# Nanobody design against a NifU C-terminal domain

The target is a NifU C-terminal domain-containing protein of the NIF iron-sulfur cluster assembly system, from Armatimonadota.

Target sequence, possibly one domain of the protein: MLDEVRDAMVEVQAYARSHGGRIELIGVDEKGNVSVRFRGTCRGCPLSEITLRNGIEQRLREWVPGVRSVIRRD

Starting nanobody: DVQLVESGGGVVQPGGSLRLSCVASGYTLSRALTGWYRQAPGKEREKVAHISTVGGTYYADSAKGRFTISRDESKNTVYLQMNSLRPEDTAAYYCRAYDFFTGASYWGQGTLVTVSS

Predicted complex (target, then binder):
Amino acid sequence: MLDEVRDAMVEVQAYARSHGGRIELIGVDEKGNVSVRFRGTCRGCPLSEITLRNGIEQRLREWVPGVRSVIRRD
Amino acid sequence: DVQLVESGGGVVQPGGSLRLSCVASGYTLSRALTGWYRQAPGKEREKVAHISTVGGTYYADSAKGRFTISRDESKNTVYLQMNSLRPEDTAAYYCRAYDFFTGASYWGQGTLVTVSS
């Protein structure tokens, strides 16, 4: 699961950049929770961050079976 | 309109090789996560391999060391080279392109691979 999430991070970054943000992968736990840090202009706008997080979560769950959620960390 | 067409399937003896091709029209494959999946009769479809937009590859344990995924951008084609084929590799093989930006999946119609003596 972690390897597939890492592989998909190239696409996640491209998606985030189209929304004015950048994403840093912190880790993936055994339950399928993907921890990330938001950077760039997206970090300063809560609605944009929520929309971006939801979009990434939907796409990772579709592409990487076993991913359950994307969790923002500071 | 987006269309993915697989080809290269057939009947081979155990130990043989096949090369599958997936040609896209209406979509540039290098913009997608592209993968090969297979489904044997009575079983769930499973991922065999994929290639990322920057060329990173992934293989299922059942395929490691025997199969190689590659992409030819000039032909808008993704390949699966299958070596050392076994009867358990018998399945319909499907090409998938997943556009991470839009969230859309595209699937081919499949090509049949049969490994038997």
């Amino acid at each position: 699961m972690l390897d597939e999430v890492r592989d998909a991070m190239v696409e996640v970054q491209a998606y985030a950049r189209s929304h004015g943000g950048r994403i840093e992968l912190i880790g993936v736990d055994e339950k399928g929770n993907v921890s990330v840090r938001f950077r760039g202009t997206c970090r300063g706008c809560p609605l944009s961050e929520i929309t971006l997080r939801n979009g990434i979560e939907q796409r990772l769950r579709e592409w990487v079976p076993g991913v359950r959620s994307v969790i923002r960390r500071d | 309109d987006v269309q993915l067409v697989e080809s290269g399937g057939g009947v081979v003896q155990p130990g043989g090789s096949l090369r599958l091709s997936c040609v896209a029209s209406g979509y540039t494959l290098s913009r997608a996560l592209t993968g090969w999946y297979r489904q044997a009769p009575g079983k769930e479809r499973e991922k065999v391999a994929h290639i990322s937009t920057v060329g990173g590859t992934y293989y299922a344990d059942s395929a490691k060391g025997r199969f190689t995924i590659s992409r030819d951008e000039s032909k808008n084609t993704v390949y699966l080279q299958m070596n050392s084929l076994r009867p358990e590799d018998t399945a319909a093989y499907y090409c998938r392109a997943y556009d991470f930006f839009t969230g859309a999946s595209y699937w081919g119609q499949g090509t049949l691979v049969t490994v038997s003596s």

The site is largely helical. One stretch of the target presents E4, D7, V10, E11, V12, A14 and Y15, and another presents Q58, R59, E62 and W63, followed by P65 in a loop. Numbering is sequential along each chain and follows no antibody scheme.

All structures and binding changes here are computed predictions, with nothing measured. Each mutant is built on and compared with the incumbent, the best design so far.

## 1. F101L

With F101L in CDR3, predicted binding is unchanged. Leucine, like phenylalanine, rests against target Y15, and the backbone hydrogen bond to target R59 persists. An aromatic ring seems unnecessary here. The starting design remains the incumbent.

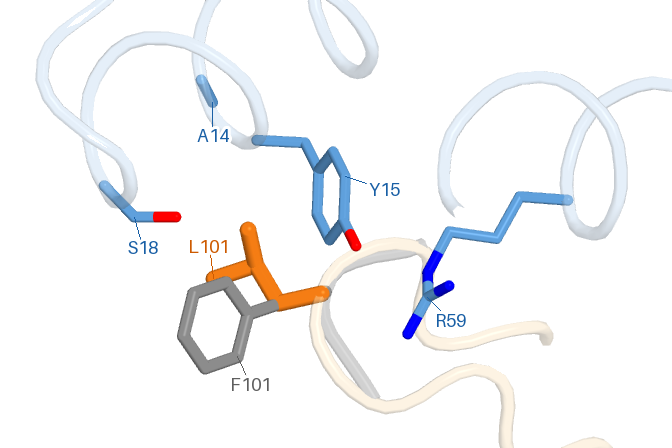
F101L beside target A14, Y15 and R59, with the old side chain gray, the new one orange and target residues blue. Each close-up shows one of several predicted models, with close polar atoms joined by dashes; the text goes by what most predictions agree on, which may be fewer bonds.

## 2. T53H, T57H, F101L

Combining T53H and T57H in CDR2 with F101L is predicted to be deleterious. H53 still hydrogen-bonds to target E11, but threonine's additional backbone bond disappears, and H57 finds no lasting contact. The pose shifts, breaking binder K47's salt bridge to target E4 and binder H50's hydrogen bond to target D7. Since F101L alone is neutral, suspicion falls on one or both histidines. The mutant is dropped.

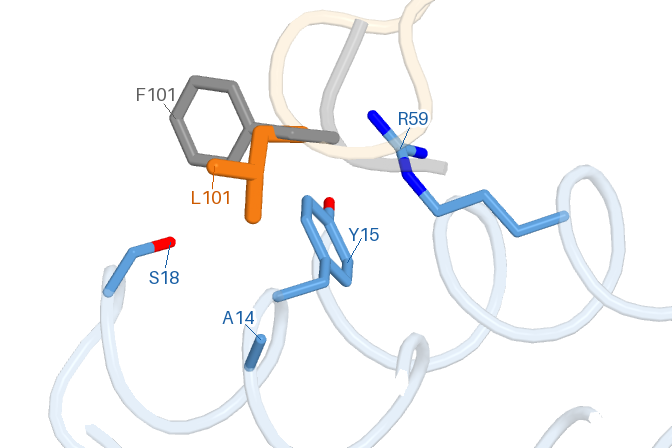
F101L near target A14, Y15, S18 and R59.

## 3. F100S, F101Y

The CDR3 pair F100S and F101Y is predicted to bind far worse and is discarded. No reliable pose emerges. In the incumbent, F100 nestles among target E11, V12, Y15, R59 and L60, spanning both helical stretches. A small polar serine probably cannot fill that space, although Y101 may share the blame.

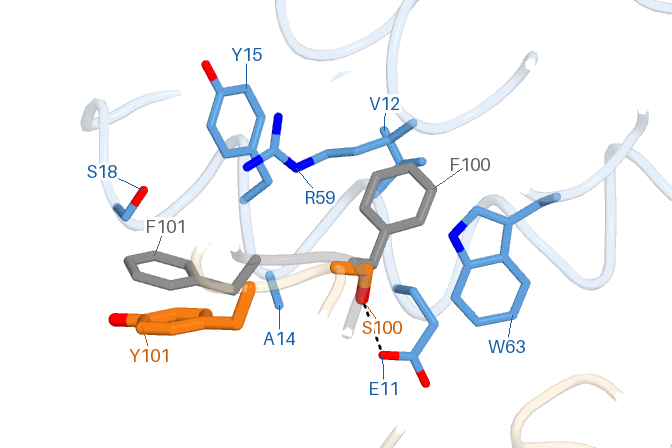
F100S and F101Y with target E11, V12, Y15, R59 and W63.

## 4. S52E, F100Y, F101V

Predicted binding is sharply reduced by S52E in CDR2 together with F100Y and F101V. The complex cannot be placed with confidence, so the incumbent stands. Glutamate would bring negative charge near target D7 and E11, tyrosine would add a hydroxyl among F100's close neighbors, and valine might not reach target Y15. Any of these could contribute.

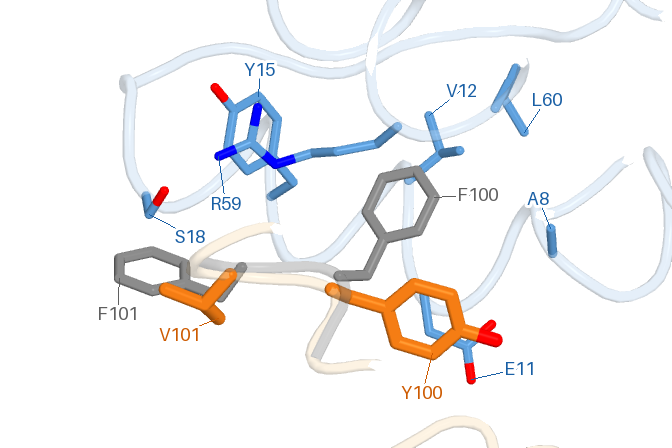
F100Y and F101V, laid onto the incumbent's pose, near target E11, V12, Y15, R59 and L60.

## 5. G56F

G56F in CDR2 is predicted to bind better and becomes the incumbent. Glycine only grazes target D7, whereas the phenylalanine ring lies against it. Binder H50 also gains contact with target E4. The benefit plausibly comes from covering more of the helix.

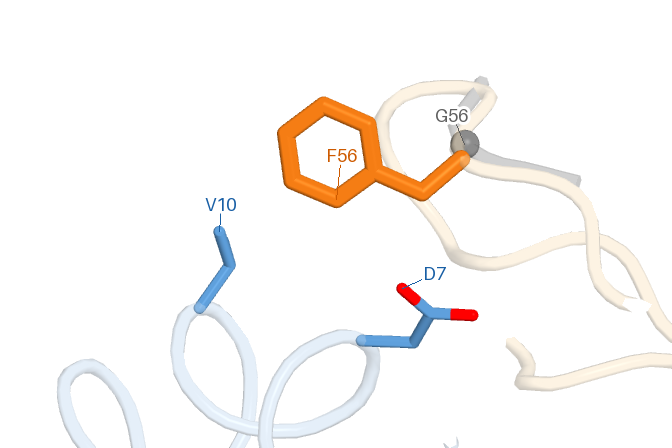
G56F beside target D7 and V10.

## 6. S52L, Y58H

The CDR2 mutations S52L and Y58H reduce predicted binding and are not kept. L52 reaches target D7, but binder F56 loses its contact there, suggesting competition for space. H58 retains target E4 while giving up D3, which the longer tyrosine also touches. Binder F100 loses target L60 as well. The two mutations cannot be judged separately.

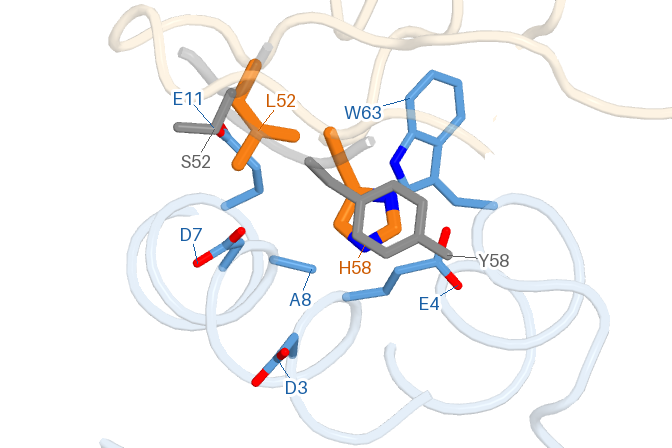
Y58H and S52L near target D3, E4, D7 and E11.

## 7. S52N, Y98F

S52N in CDR2 with Y98F in CDR3 is predicted to be beneficial, and both carry forward. Where serine hardly meets the target, asparagine hydrogen-bonds to the backbone of target D7. F98 gives up tyrosine's hydrogen bond to the target R59 backbone but stays against R59, E62 and W63. Binder S105 gains a hydrogen bond to target E62. The hydroxyl at 98 appears dispensable, though neither mutation can claim the gain alone.

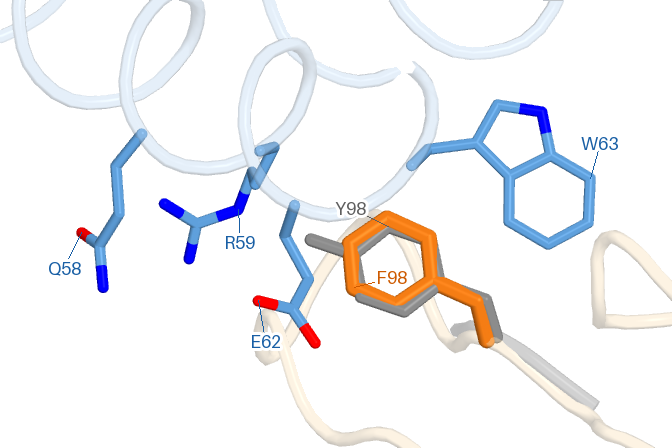
Y98F against target Q58, R59, E62 and W63.

## 8. Y58V

Y58V is predicted to bind worse, leaving the incumbent in place. Tyrosine extends to target D3 and E4, while the short valine touches D7 instead. Losing that reach toward the start of the helix probably explains the cost.

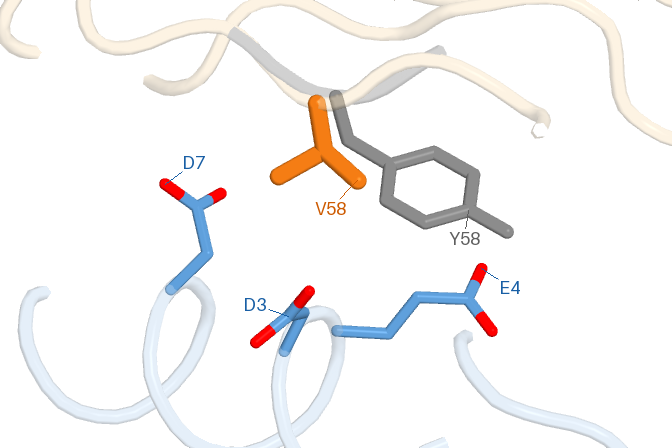
Y58V near target D3, E4 and D7.

## 9. T53K

Predicted binding is reduced with T53K, which is set aside. Lysine forms a salt bridge with target E11 and touches V10, but threonine's hydrogen bonds to E11, including the one from its backbone, are lost. That compact arrangement appears to be worth more than a flexible charge pair.

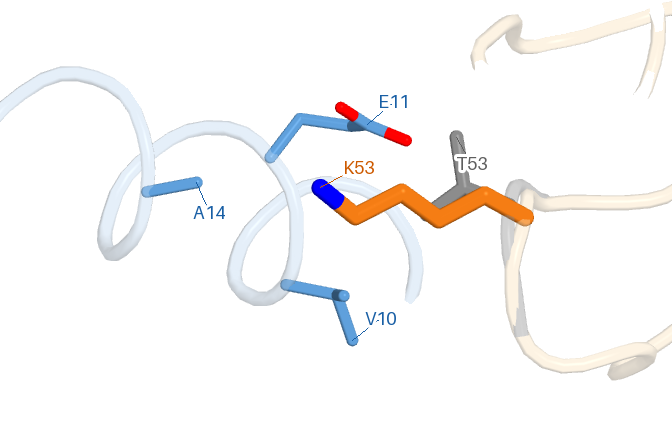
T53K beside target V10, E11 and A14.

## 10. Y58V, S105N

Pairing Y58V with S105N in CDR3 is predicted to be strongly deleterious, and neither is retained. V58 again trades target D3 and E4 for D7, while N105 preserves serine's hydrogen bond to target E62. The drop exceeds that of Y58V alone, implicating S105N in this background, but the contacts do not clearly show why.

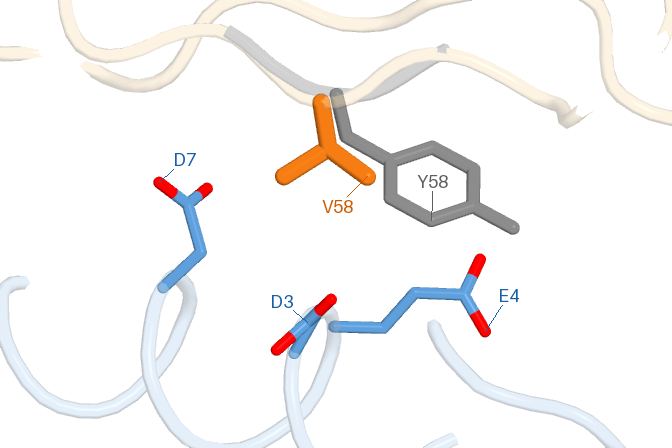
Y58V with target D3, E4 and D7.

## 11. R96D

R96D in CDR3 is predicted to bind far worse, and arginine stays. The mutant has no dependable pose. R96 forms a salt bridge with target E62, hydrogen-bonds to its backbone and leans on W63. Aspartate is shorter and carries the same charge as E62, so it probably replaces attraction with repulsion.

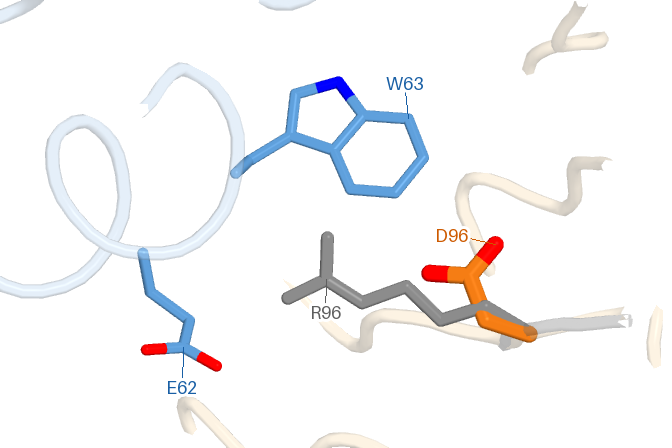
R96D, laid onto the incumbent's pose, beside target E62 and W63.

## 12. L33S

L33S in CDR1 reduces predicted binding and is not adopted. Serine stays against target W63 and exchanges leucine's nonpolar contact with target E11 for a hydrogen bond. Nearby, binder N52 switches from the backbone of target D7 to its side chain, and binder Y58 loses target D3. A polar group beside the tryptophan may be unfavorable, or these rearrangements may be responsible.

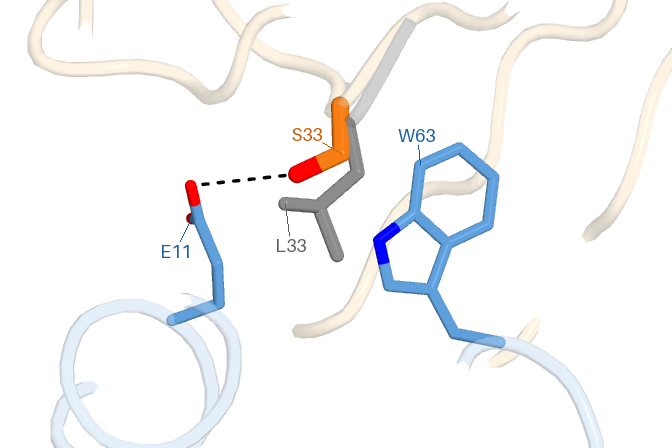
L33S near target E11 and W63.

## 13. N52K, F100L

Together, N52K and F100L are predicted to bind much worse and are rejected. No trustworthy complex is found. Lysine may be unable to reproduce asparagine's bond to the target D7 backbone, and leucine may underfill the space around target V12 and L60. Their separate effects are unknown.

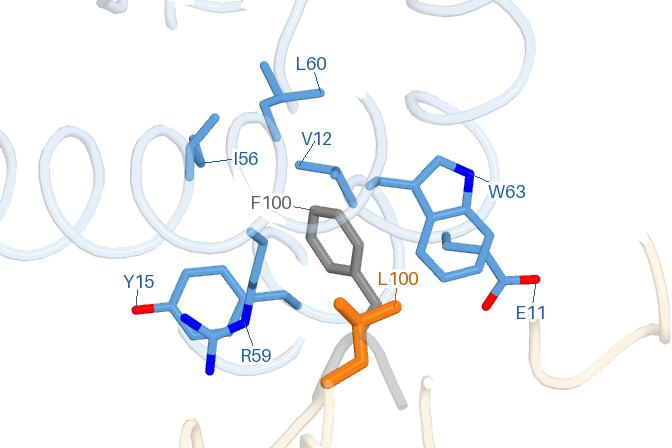
F100L among target E11, V12, Y15, R59, L60 and W63.

## 14. L33A, F101I, G103Y

Predicted binding is improved by L33A with the CDR3 mutations F101I and G103Y, making this the incumbent. Y103 lies across target Q58, R59 and E62, where glycine only brushes R59. I101 touches target Y15 as well as A14 and keeps the backbone bond to R59. A33 retains target W63 but releases E11, while binder F100 trades target Y15 and L60 for W63. The added tyrosine surface is a plausible contributor, but no mutation is isolated.

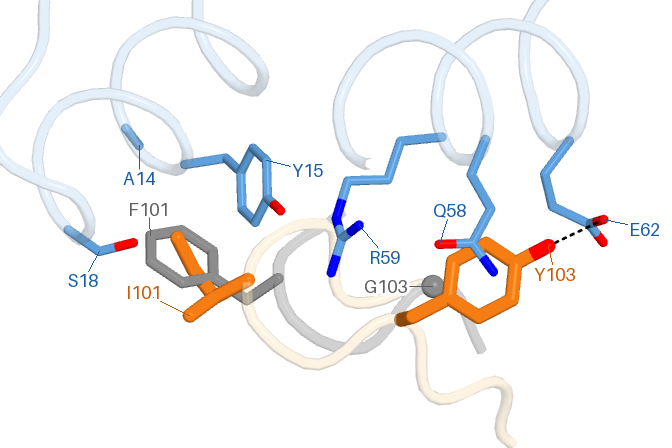
F101I and G103Y with target A14, Y15, Q58, R59 and E62.

## 15. N52R

N52R is predicted to be strongly deleterious, so asparagine remains. Arginine makes salt bridges with target D7 and E11 but loses the hydrogen bond to the D7 backbone. Despite the complementary charge, this position seems better suited to a short, neutral side chain.

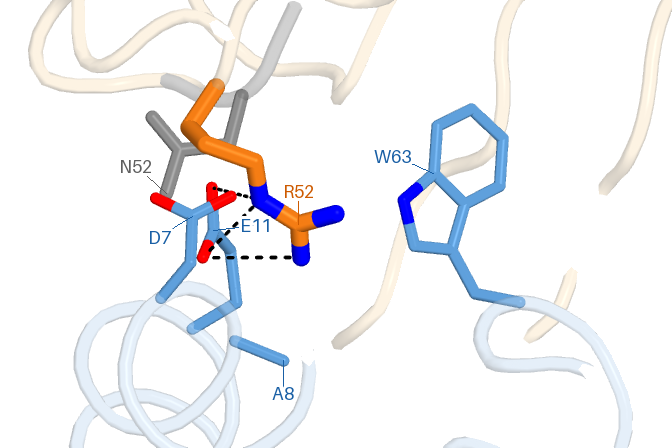
N52R near target D7, A8, E11 and W63.

## 16. A33L, F56G, Y103G

Restoring three starting residues through A33L, F56G and Y103G is predicted to bind worse, and the incumbent holds. L33 regains target E11, but the glycines surrender the ring contacts with target D7 and with Q58, R59 and E62. Binder F100 returns from target W63 to Y15. This agrees with the earlier gain from G56F, without separating the roles of 33 and 103.

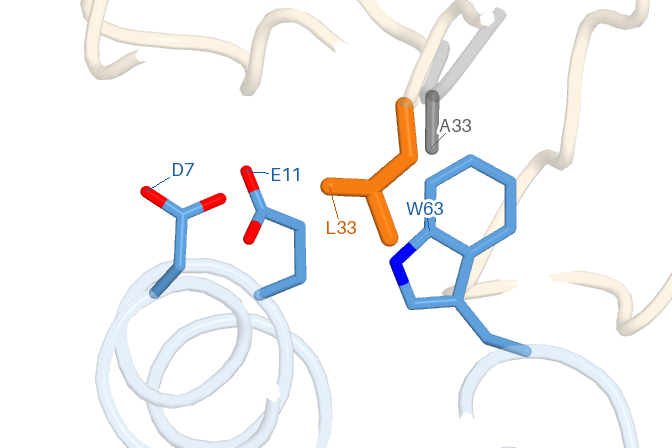
A33L beside target D7, E11 and W63.

## The final design

Mutant 14 is the best overall. It carries L33A, S52N, G56F, Y98F, F101I and G103Y, has a confidently modelled interface and is predicted to bind far better than the starting nanobody.

Final sequence: DVQLVESGGGVVQPGGSLRLSCVASGYTLSRAATGWYRQAPGKEREKVAHINTVGFTYYADSAKGRFTISRDESKNTVYLQMNSLRPEDTAAYYCRAFDFITYASYWGQGTLVTVSS

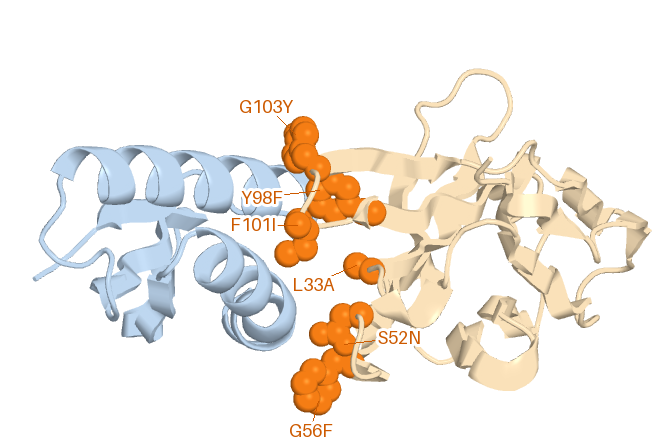
The final complex, with the target pale blue, the binder pale orange and side chains that differ from the start shown as orange spheres.

## What this target wants

Along the target's acidic first helix, the predictions favor compact hydrogen bonding flanked by aromatic rings. Binder N52 engages the backbone of target D7, and T53 holds target E11. Binder F56 covers D7, and Y58 reaches E4.

Around target R59, E62 and W63, they favor a positive charge at binder 96 and rings at 98, 100 and 103, although the evidence for the rings comes from combined mutations. Binder F100 bridges both helical stretches, and every mutant replacing it loses a reliable pose. Position 101 accepts leucine or isoleucine against target Y15. Position 33, beside target W63, is nonpolar in every incumbent.

The predictions argue against long basic residues at binder 52 or 53, even when they form salt bridges. They also disfavor an acid at 96, a short side chain at 58 and serine at 33.